User: Which surface of the bacterial type II toxin-antitoxin HicB family antitoxin does this nanobody cover?

Target: MNTMTYNGYHARIEFDAEDEVFFGKIAGISDVIGFHGDSVAELKKAFHEAVDDYLETCRKIGKEPQRPYSGKMMFRVAPEVHRRAALAAELSGKSLNQWAEEVLEEAADHFAEARLSA

Starting nanobody: QLQLQESGPGLVKPSETLSLTCTVSGGSVSSRYDWWGWIRQPPGKGLEWIGDIHYTGSTNYNPSLENRVTISVDTSKNQFSLKLSSVTAADTAVYYCARLFGPPSIGGPSLVRGQGTLVTVSS

Predicted structure:
Amino acid sequence: MNTMTYNGYHARIEFDAEDEVFFGKIAGISDVIGFHGDSVAELKKAFHEAVDDYLETCRKIGKEPQRPYSGKMMFRVAPEVHRRAALAAELSGKSLNQWAEEVLEEAADHFAEARLSA
Amino acid sequence: QLQLQESGPGLVKPSETLSLTCTVSGGSVSSRYDWWGWIRQPPGKGLEWIGDIHYTGSTNYNPSLENRVTISVDTSKNQFSLKLSSVTAADTAVYYCARLFGPPSIGGPSLVRGQGTLVTVSS
Repeated sequence: MNTMTYNGYHARIEFDAEDEVFFGKIAGISDVIGFHGDSVAELKKAFHEAVDDYLETCRKIGKEPQRPYSGKMMFRVAPEVHRRAALAAELSGKSLNQWAEEVLEEAADHFAEARLSA
Repeated sequence: QLQLQESGPGLVKPSETLSLTCTVSGGSVSSRYDWWGWIRQPPGKGLEWIGDIHYTGSTNYNPSLENRVTISVDTSKNQFSLKLSSVTAADTAVYYCARLFGPPSIGGPSLVRGQGTLVTVSS
């Protein structure tokens, strides 16, 4: 359980043996935003400060802050799965992206409903 | 103590390449956690982020400029640079180099900005 969340961002924590500190990065964005601390409490505080500073800096410099869920996804699948998905999209009159988005959304909704129904 | 100083020509002709260098002192450009970048402010307008670079060579560029921008780093000189090609009068601005992102904990905010240098694009 190495994840923390704040303001829509997620952190990943590792021990940095070179600097002898716990080091965190904000996951899921290409802007590398790091922080460090010597305890859980310090890491949590540093994470919150790093997110706040990132957002404030973006506002100051006219940069749109990156968000971890961009809507861009890459999958490596078996060639047979790729072929079947592409065919299904074509027969449905949809681009592969449109078809895949609908499938993923339905699967995600079904997962949430199954948990609530159990 | 970290200081950034822009250098380069203040006048650039249209269609040519704007080239600026940032010299870092009081710290190292080879910082594992820091991103070094360029921002500009056209006359009477707000700040515009141009792009940034990690000392490993990884870059992020403003999509509106990315086809004309190259940012590079020279760790042996503790410098990073900006090249903006095919300039027009719209590229006239005060250009700042900066440490844009880094861990904010001990030294306060991550943003540390140079003094700025005016670059005018004119015949």

Expert: It covers a helical face running from target Glu49 to Ile61, plus neighbouring strands and loops around Phe23 and Val32. CDR3 lies along the helix, CDR1 and CDR2 meet the strands and loops, and framework residues gather around target Ile61. Numbering is sequential along each chain, not an antibody scheme. All structures and outcomes here are computed predictions, not measurements. Each round starts from the best design so far, the template.

User: Does Phe101Asp+Gly102Arg+Pro109Asn leave binding better or worse?

Expert: Far worse, by prediction. In CDR3, Phe101 originally rests against target Tyr54, Thr57, Cys58 and Lys63, while the other two residues graze target Asp53. The variant has no reliable placement, perhaps because a charge replaces a well-packed ring.

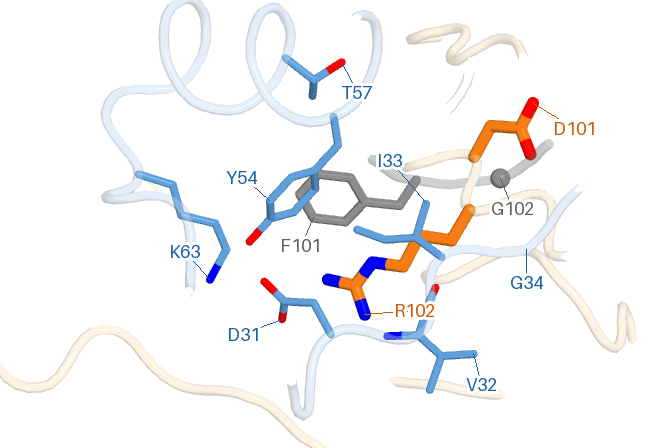
Phe101Asp+Gly102Arg overlaid on the template's pose near target Tyr54 and Thr57, with old side chains gray, new ones orange and target residues blue. Each close-up shows one of several predicted models, with close polar atoms joined by dashes; the text goes by what most predictions agree on, which may be fewer bonds.

User: Explain what Tyr33Phe+Thr56Ser+Phe101Gly does.

Expert: It impairs predicted binding. In the template, CDR1's Tyr33 leans on target Phe23, and CDR2's Thr56 has no lasting contact. Glycine removes the ring at 101, which may explain why the variant's pose is uncertain.

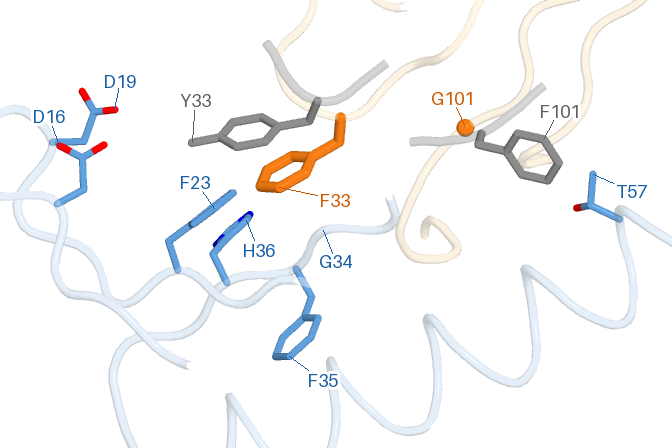
Tyr33Phe+Phe101Gly near target Phe23, Gly34 and Thr57.

User: Is binding gained or reduced with Arg32Tyr+Trp35Ile+Pro104Ile?

Expert: Gained, in the prediction, so this becomes the template. In CDR1, position 32 trades a salt bridge to target Asp16 for a hydrogen bond to Lys25 and packing against Val32. Ile35 still touches target Val32 but loses tryptophan's hydrogen bond to its backbone. CDR3's Ile104 keeps target Glu49 and Asp53, leaving Ala50.

In CDR2, Asp52 gains a salt bridge to target Lys63 and His54 reaches target Val32, while CDR3's Leu111 leaves target Ile61. Better enclosure of the nonpolar Val32 may help, though no single mutation can be credited.

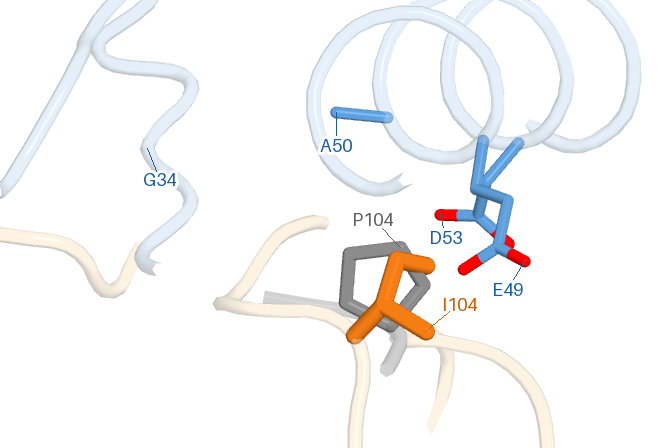
Pro104Ile beside target Glu49, Ala50 and Asp53.

User: Would you keep Phe101Met+Ser110Arg+Leu111Thr or drop it?

Expert: Drop it; modelled binding suffers badly. The template's Ser110, in CDR3, hydrogen-bonds to target Asp53 through both backbone and side chain, and Leu111 touches target Thr57. Disturbing these along with the Phe101 ring plausibly loosens CDR3, and no dependable pose emerges.

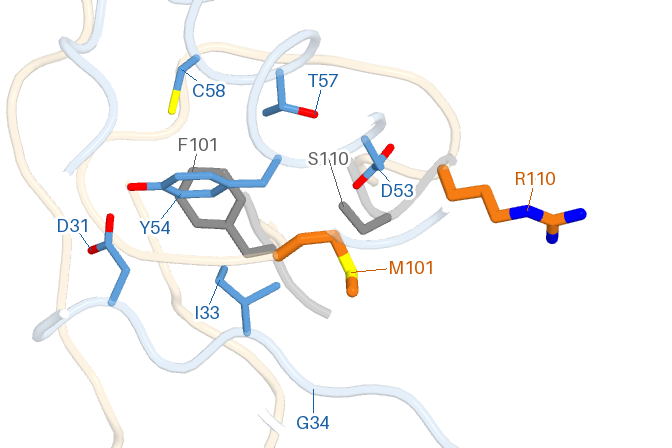
Phe101Met+Ser110Arg overlaid on the template's pose near target Asp53, Tyr54 and Thr57.

User: Is Asp52Thr+His54Trp+Phe101Ser worse than the template?

Expert: Yes, predicted binding is much worse. Threonine lacks the charge that pairs with target Lys63, tryptophan adds bulk beside target Val32, and serine is probably too small to replace the ring. The new contacts are uncertain.

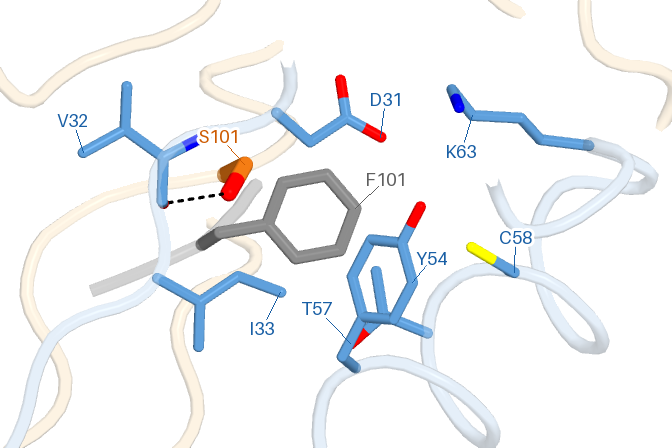
Phe101Ser among target Ile33, Tyr54 and Thr57.

User: Does Tyr32Met+Gly102Tyr+Ile104Phe weaken or strengthen the grip?

Expert: It greatly weakens the computed grip. Met32 gives up target Lys25 and Val32 and only brushes Asp16. Phe104 skims target Ala46 and Glu49 where isoleucine packed against the helix, and Tyr102 finds no steady partner. Binder Pro103 gains contact with target Gly34, apparently too little compensation.

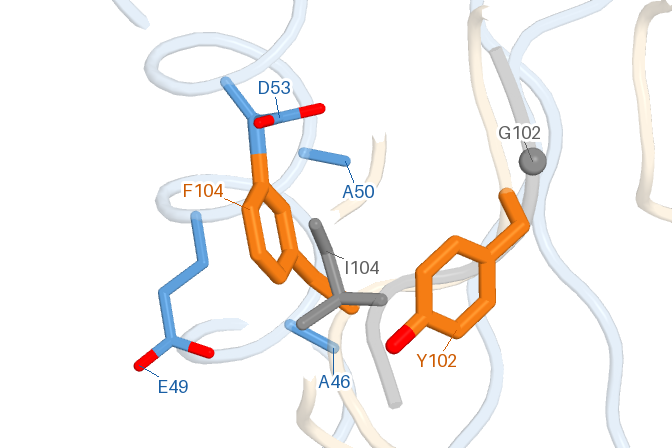
Gly102Tyr+Ile104Phe near target Ala46, Glu49 and Asp53.

User: Tell me whether Ile35Trp+Phe101Gly leaves binding better or worse.

Expert: Far worse, as modelled. The starting tryptophan returns at 35, where isoleucine touched target Val32, but glycine strips away the ring spanning target Ile33 and the helix. That loss is the likelier reason no clear pose forms.

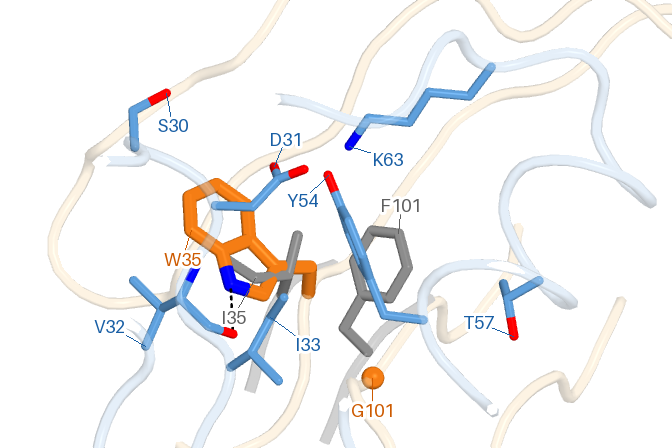
Ile35Trp+Phe101Gly near target Val32, Ile33 and Tyr54.

User: What does Asp52Lys+Phe101Ile do?

Expert: It severely impairs expected binding, leaving the placement unresolved. Lysine might suit nearby target Asp31, but forfeits the salt bridge to target Lys63. Isoleucine stays hydrophobic, yet its branched shape may substitute poorly for a flat ring.

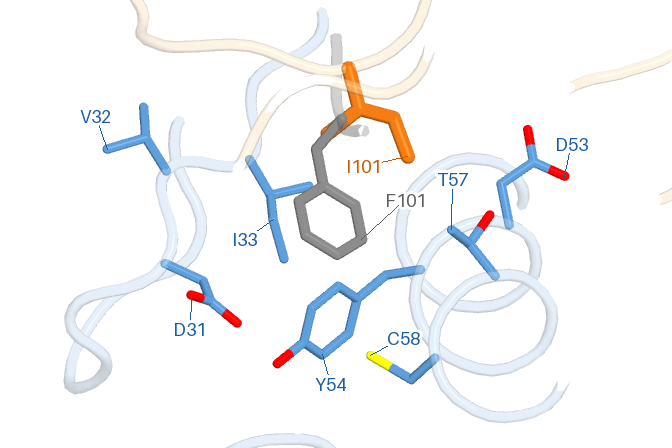
Phe101Ile beside target Ile33, Tyr54 and Cys58.

User: Is binding gained or reduced with Tyr33Leu+Ile104Met?

Expert: Neither; predicted binding is about the same, and the template stays. Leu33 keeps target Phe23 and Gly34 and adds His36, while Met104 retains target Glu49 and Asp53. Binder Tyr32 shifts from target Val32 to Phe23. Both mutated positions seem to tolerate these nonpolar substitutes.

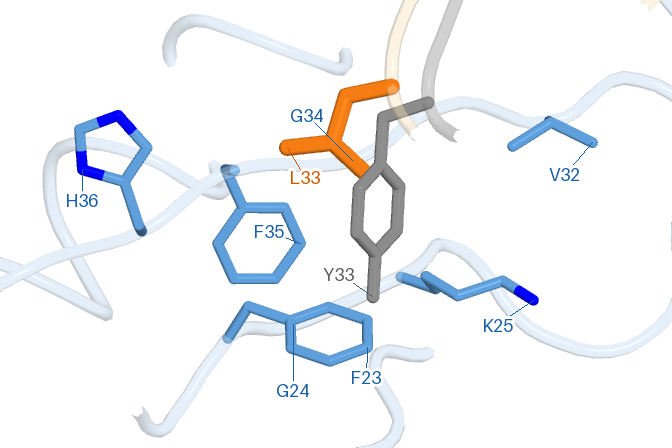
Tyr33Leu near target Phe23, Gly34 and His36.

User: Would you keep or drop Ile35Pro+Leu100Ile+Ser110Arg?

Expert: Drop it; computed binding falls sharply, with no trustworthy pose. The original residues meet target Val32, Ile61 and Asp53, respectively. Proline may distort CDR1, isoleucine branches differently in CDR3, and arginine, despite its attractive charge, may be too long to mimic serine.

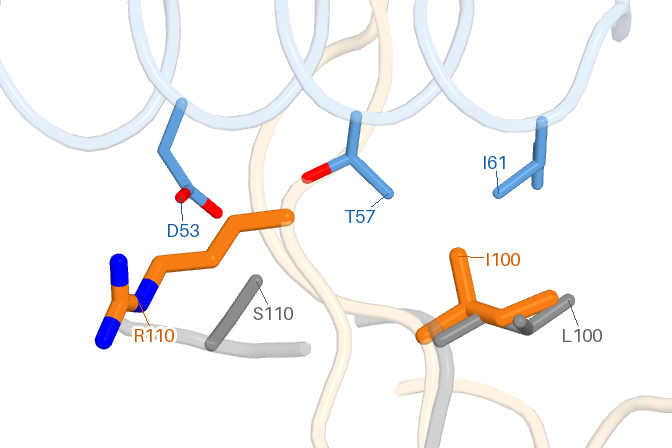
Leu100Ile+Ser110Arg overlaid on the template's pose near target Asp53, Thr57 and Ile61.

User: Does Phe101Thr+Ser110Thr bind worse than the template?

Expert: Yes, far worse in the prediction. Thr101 hydrogen-bonds to the backbone of target Val32 and still touches Tyr54, but loses Ile33, Thr57, Cys58 and Lys63. Thr110 keeps only the side-chain bond to target Asp53. The new hydrogen bond apparently cannot repay those losses.

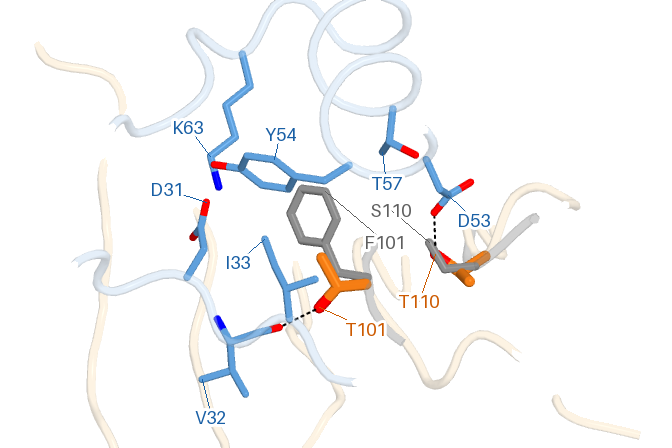
Phe101Thr+Ser110Thr near target Val32, Asp53 and Tyr54.

User: Does His54Phe+Phe101Leu+Leu111Ser weaken or strengthen the hold?

Expert: It weakens the predicted hold greatly, and the pose becomes doubtful. Phenylalanine replaces the histidine against target Val32, while both CDR3 residues that touched target Thr57 shrink, probably leaving the helix less covered.

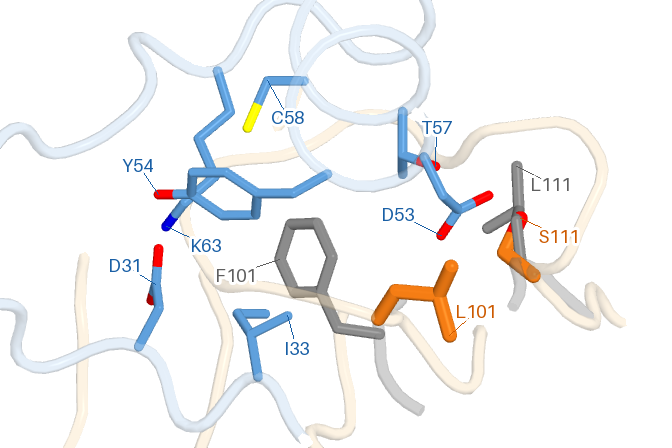
Phe101Leu+Leu111Ser overlaid on the template's pose near target Tyr54 and Thr57.

User: Is binding better or worse with Tyr33Phe+Asp34Ser+His54Tyr?

Expert: Much worse, as computed. The template's Tyr33 touches target Phe23 and Gly34, its His54 touches target Val32, and its Asp34, in CDR1, has no stable partner. Without a credible new pose, the contacts do not explain the loss.

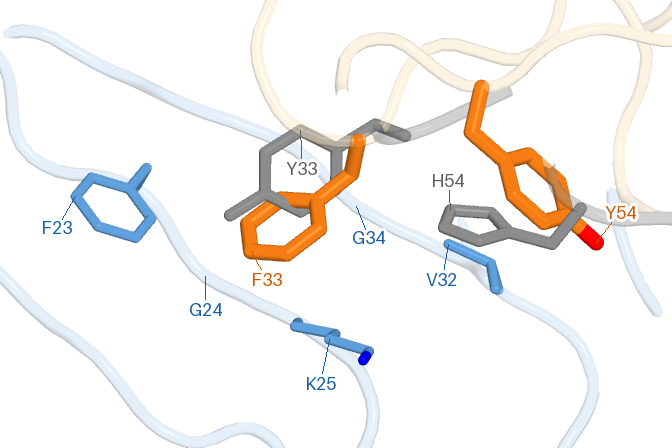
Tyr33Phe+His54Tyr near target Phe23, Val32 and Gly34.

User: Explain what Asn60His+Phe101His does.

Expert: It enhances predicted binding and becomes the template. In CDR2, Asn60 hydrogen-bonded to target Ser30 and Asp31; His60 bonds to target Ser30 and Gln66 and also rests against Ser30. His101 preserves packing with target Ile33, Tyr54 and Thr57, loses Cys58, and now hydrogen-bonds to Lys63.

Binder Tyr33 moves from target Phe23 to Val32, which binder Ile35 releases. Histidine may suit 101 by combining a flat ring with polar nitrogens, but either mutation could drive the gain.

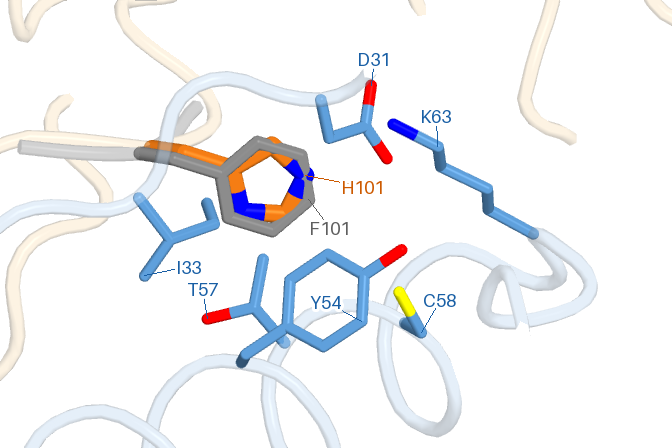
Phe101His among target Ile33, Tyr54, Thr57 and Lys63.

User: Is binding gained or reduced with Tyr32Leu+Tyr33Thr+Asp52Ser?

Expert: Greatly reduced, by prediction. Both tyrosines touched target Val32; Leu32 instead meets target Phe23, and Thr33 meets target Gly34 and Phe35. Ser52 loses the salt bridge to target Lys63. Although binder Ile35 regains Val32, the histidines' bonds to target Gln66 and Lys63 vanish, suggesting a wider disturbance.

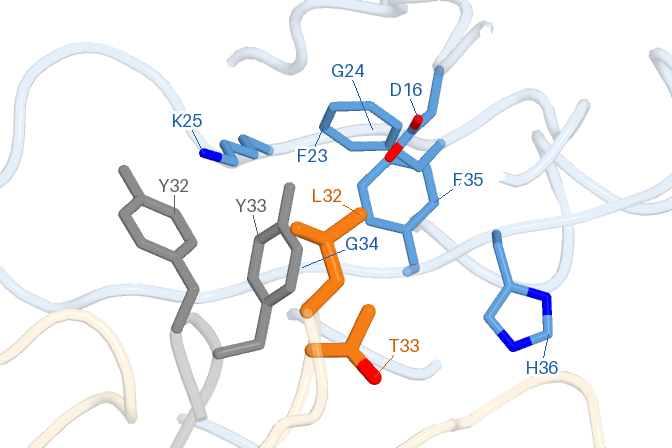
Tyr32Leu+Tyr33Thr near target Phe23, Gly34 and Phe35.

User: Would you keep Tyr33Ser+Ile104Tyr+Ser110Asn?

Expert: Drop it; expected binding suffers heavily, and no firm placement appears. Serine removes the ring covering target Val32 and Gly34, while larger residues at 104 and 110 may crowd their shared partner, target Asp53.

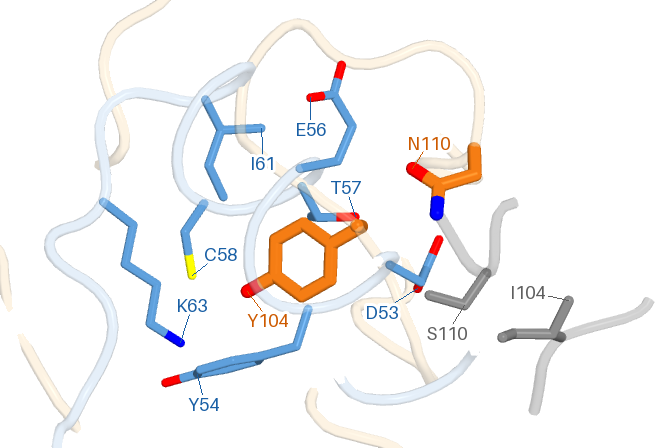
Ile104Tyr+Ser110Asn overlaid on the template's pose near target Asp53 and Thr57.

User: Is Tyr33Phe+Ile106Arg+Leu111Phe worse than the template?

Expert: No, predicted binding is better, and these mutations are kept. Phe33 retains target Val32 and Gly34 and adds Phe23. Phe111 settles against target Thr57 and Ile61, which leucine only grazed. CDR3 position 106 has no steady contact before or after. Fuller nonpolar packing is a plausible cause, though the mutations are not tested separately.

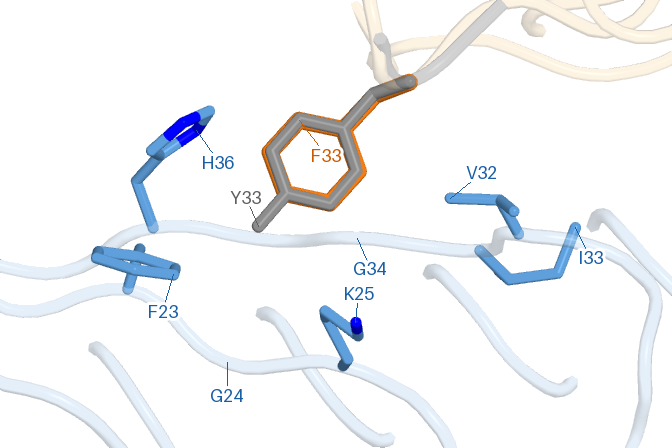
Tyr33Phe beside target Phe23, Val32 and Gly34.

User: Which design is best overall?

Expert: That last variant, predicted to bind far better than the start, with a confidently modelled interface. It carries Arg32Tyr+Tyr33Phe+Trp35Ile+Asn60His+Phe101His+Pro104Ile+Ile106Arg+Leu111Phe.

Final nanobody: QLQLQESGPGLVKPSETLSLTCTVSGGSVSSYFDIWGWIRQPPGKGLEWIGDIHYTGSTHYNPSLENRVTISVDTSKNQFSLKLSSVTAADTAVYYCARLHGPISRGGPSFVRGQGTLVTVSS

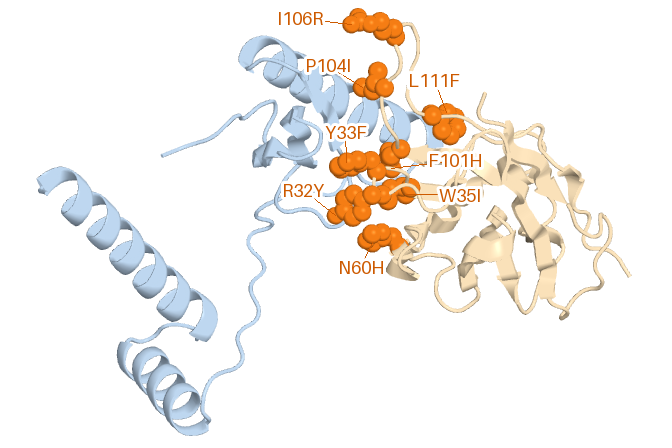
The final complex, with the target pale blue, the binder pale orange and side chains that differ from the start as orange spheres.

User: What does this target want from a binder?

Expert: Along the helix, the predictions favor a flat ring at binder 101, histidine or phenylalanine, against target Ile33, Tyr54 and Thr57. They favor isoleucine or methionine at 104 and a small serine at 110 bonding to target Asp53. Binder Ile39, Trp49, Leu100 and Phe111 give target Ile61 nonpolar surroundings, with Trp49 adding a backbone hydrogen bond.

On the strands and loops, they favor binder Tyr32, Phe33 and His54 around target Val32, with leucine apparently tolerated at 33. Polar links run from binder Tyr32 to target Lys25, from Asp52 and His101 to target Lys63, and from His60 to target Ser30 and Gln66.

They disfavor nonaromatic residues at 101, aromatic ones at 104, larger rings at 54, and replacing Asp52 or Ser110. Each of these comes bundled with other mutations, so the cautions are inferences, best supported at 101.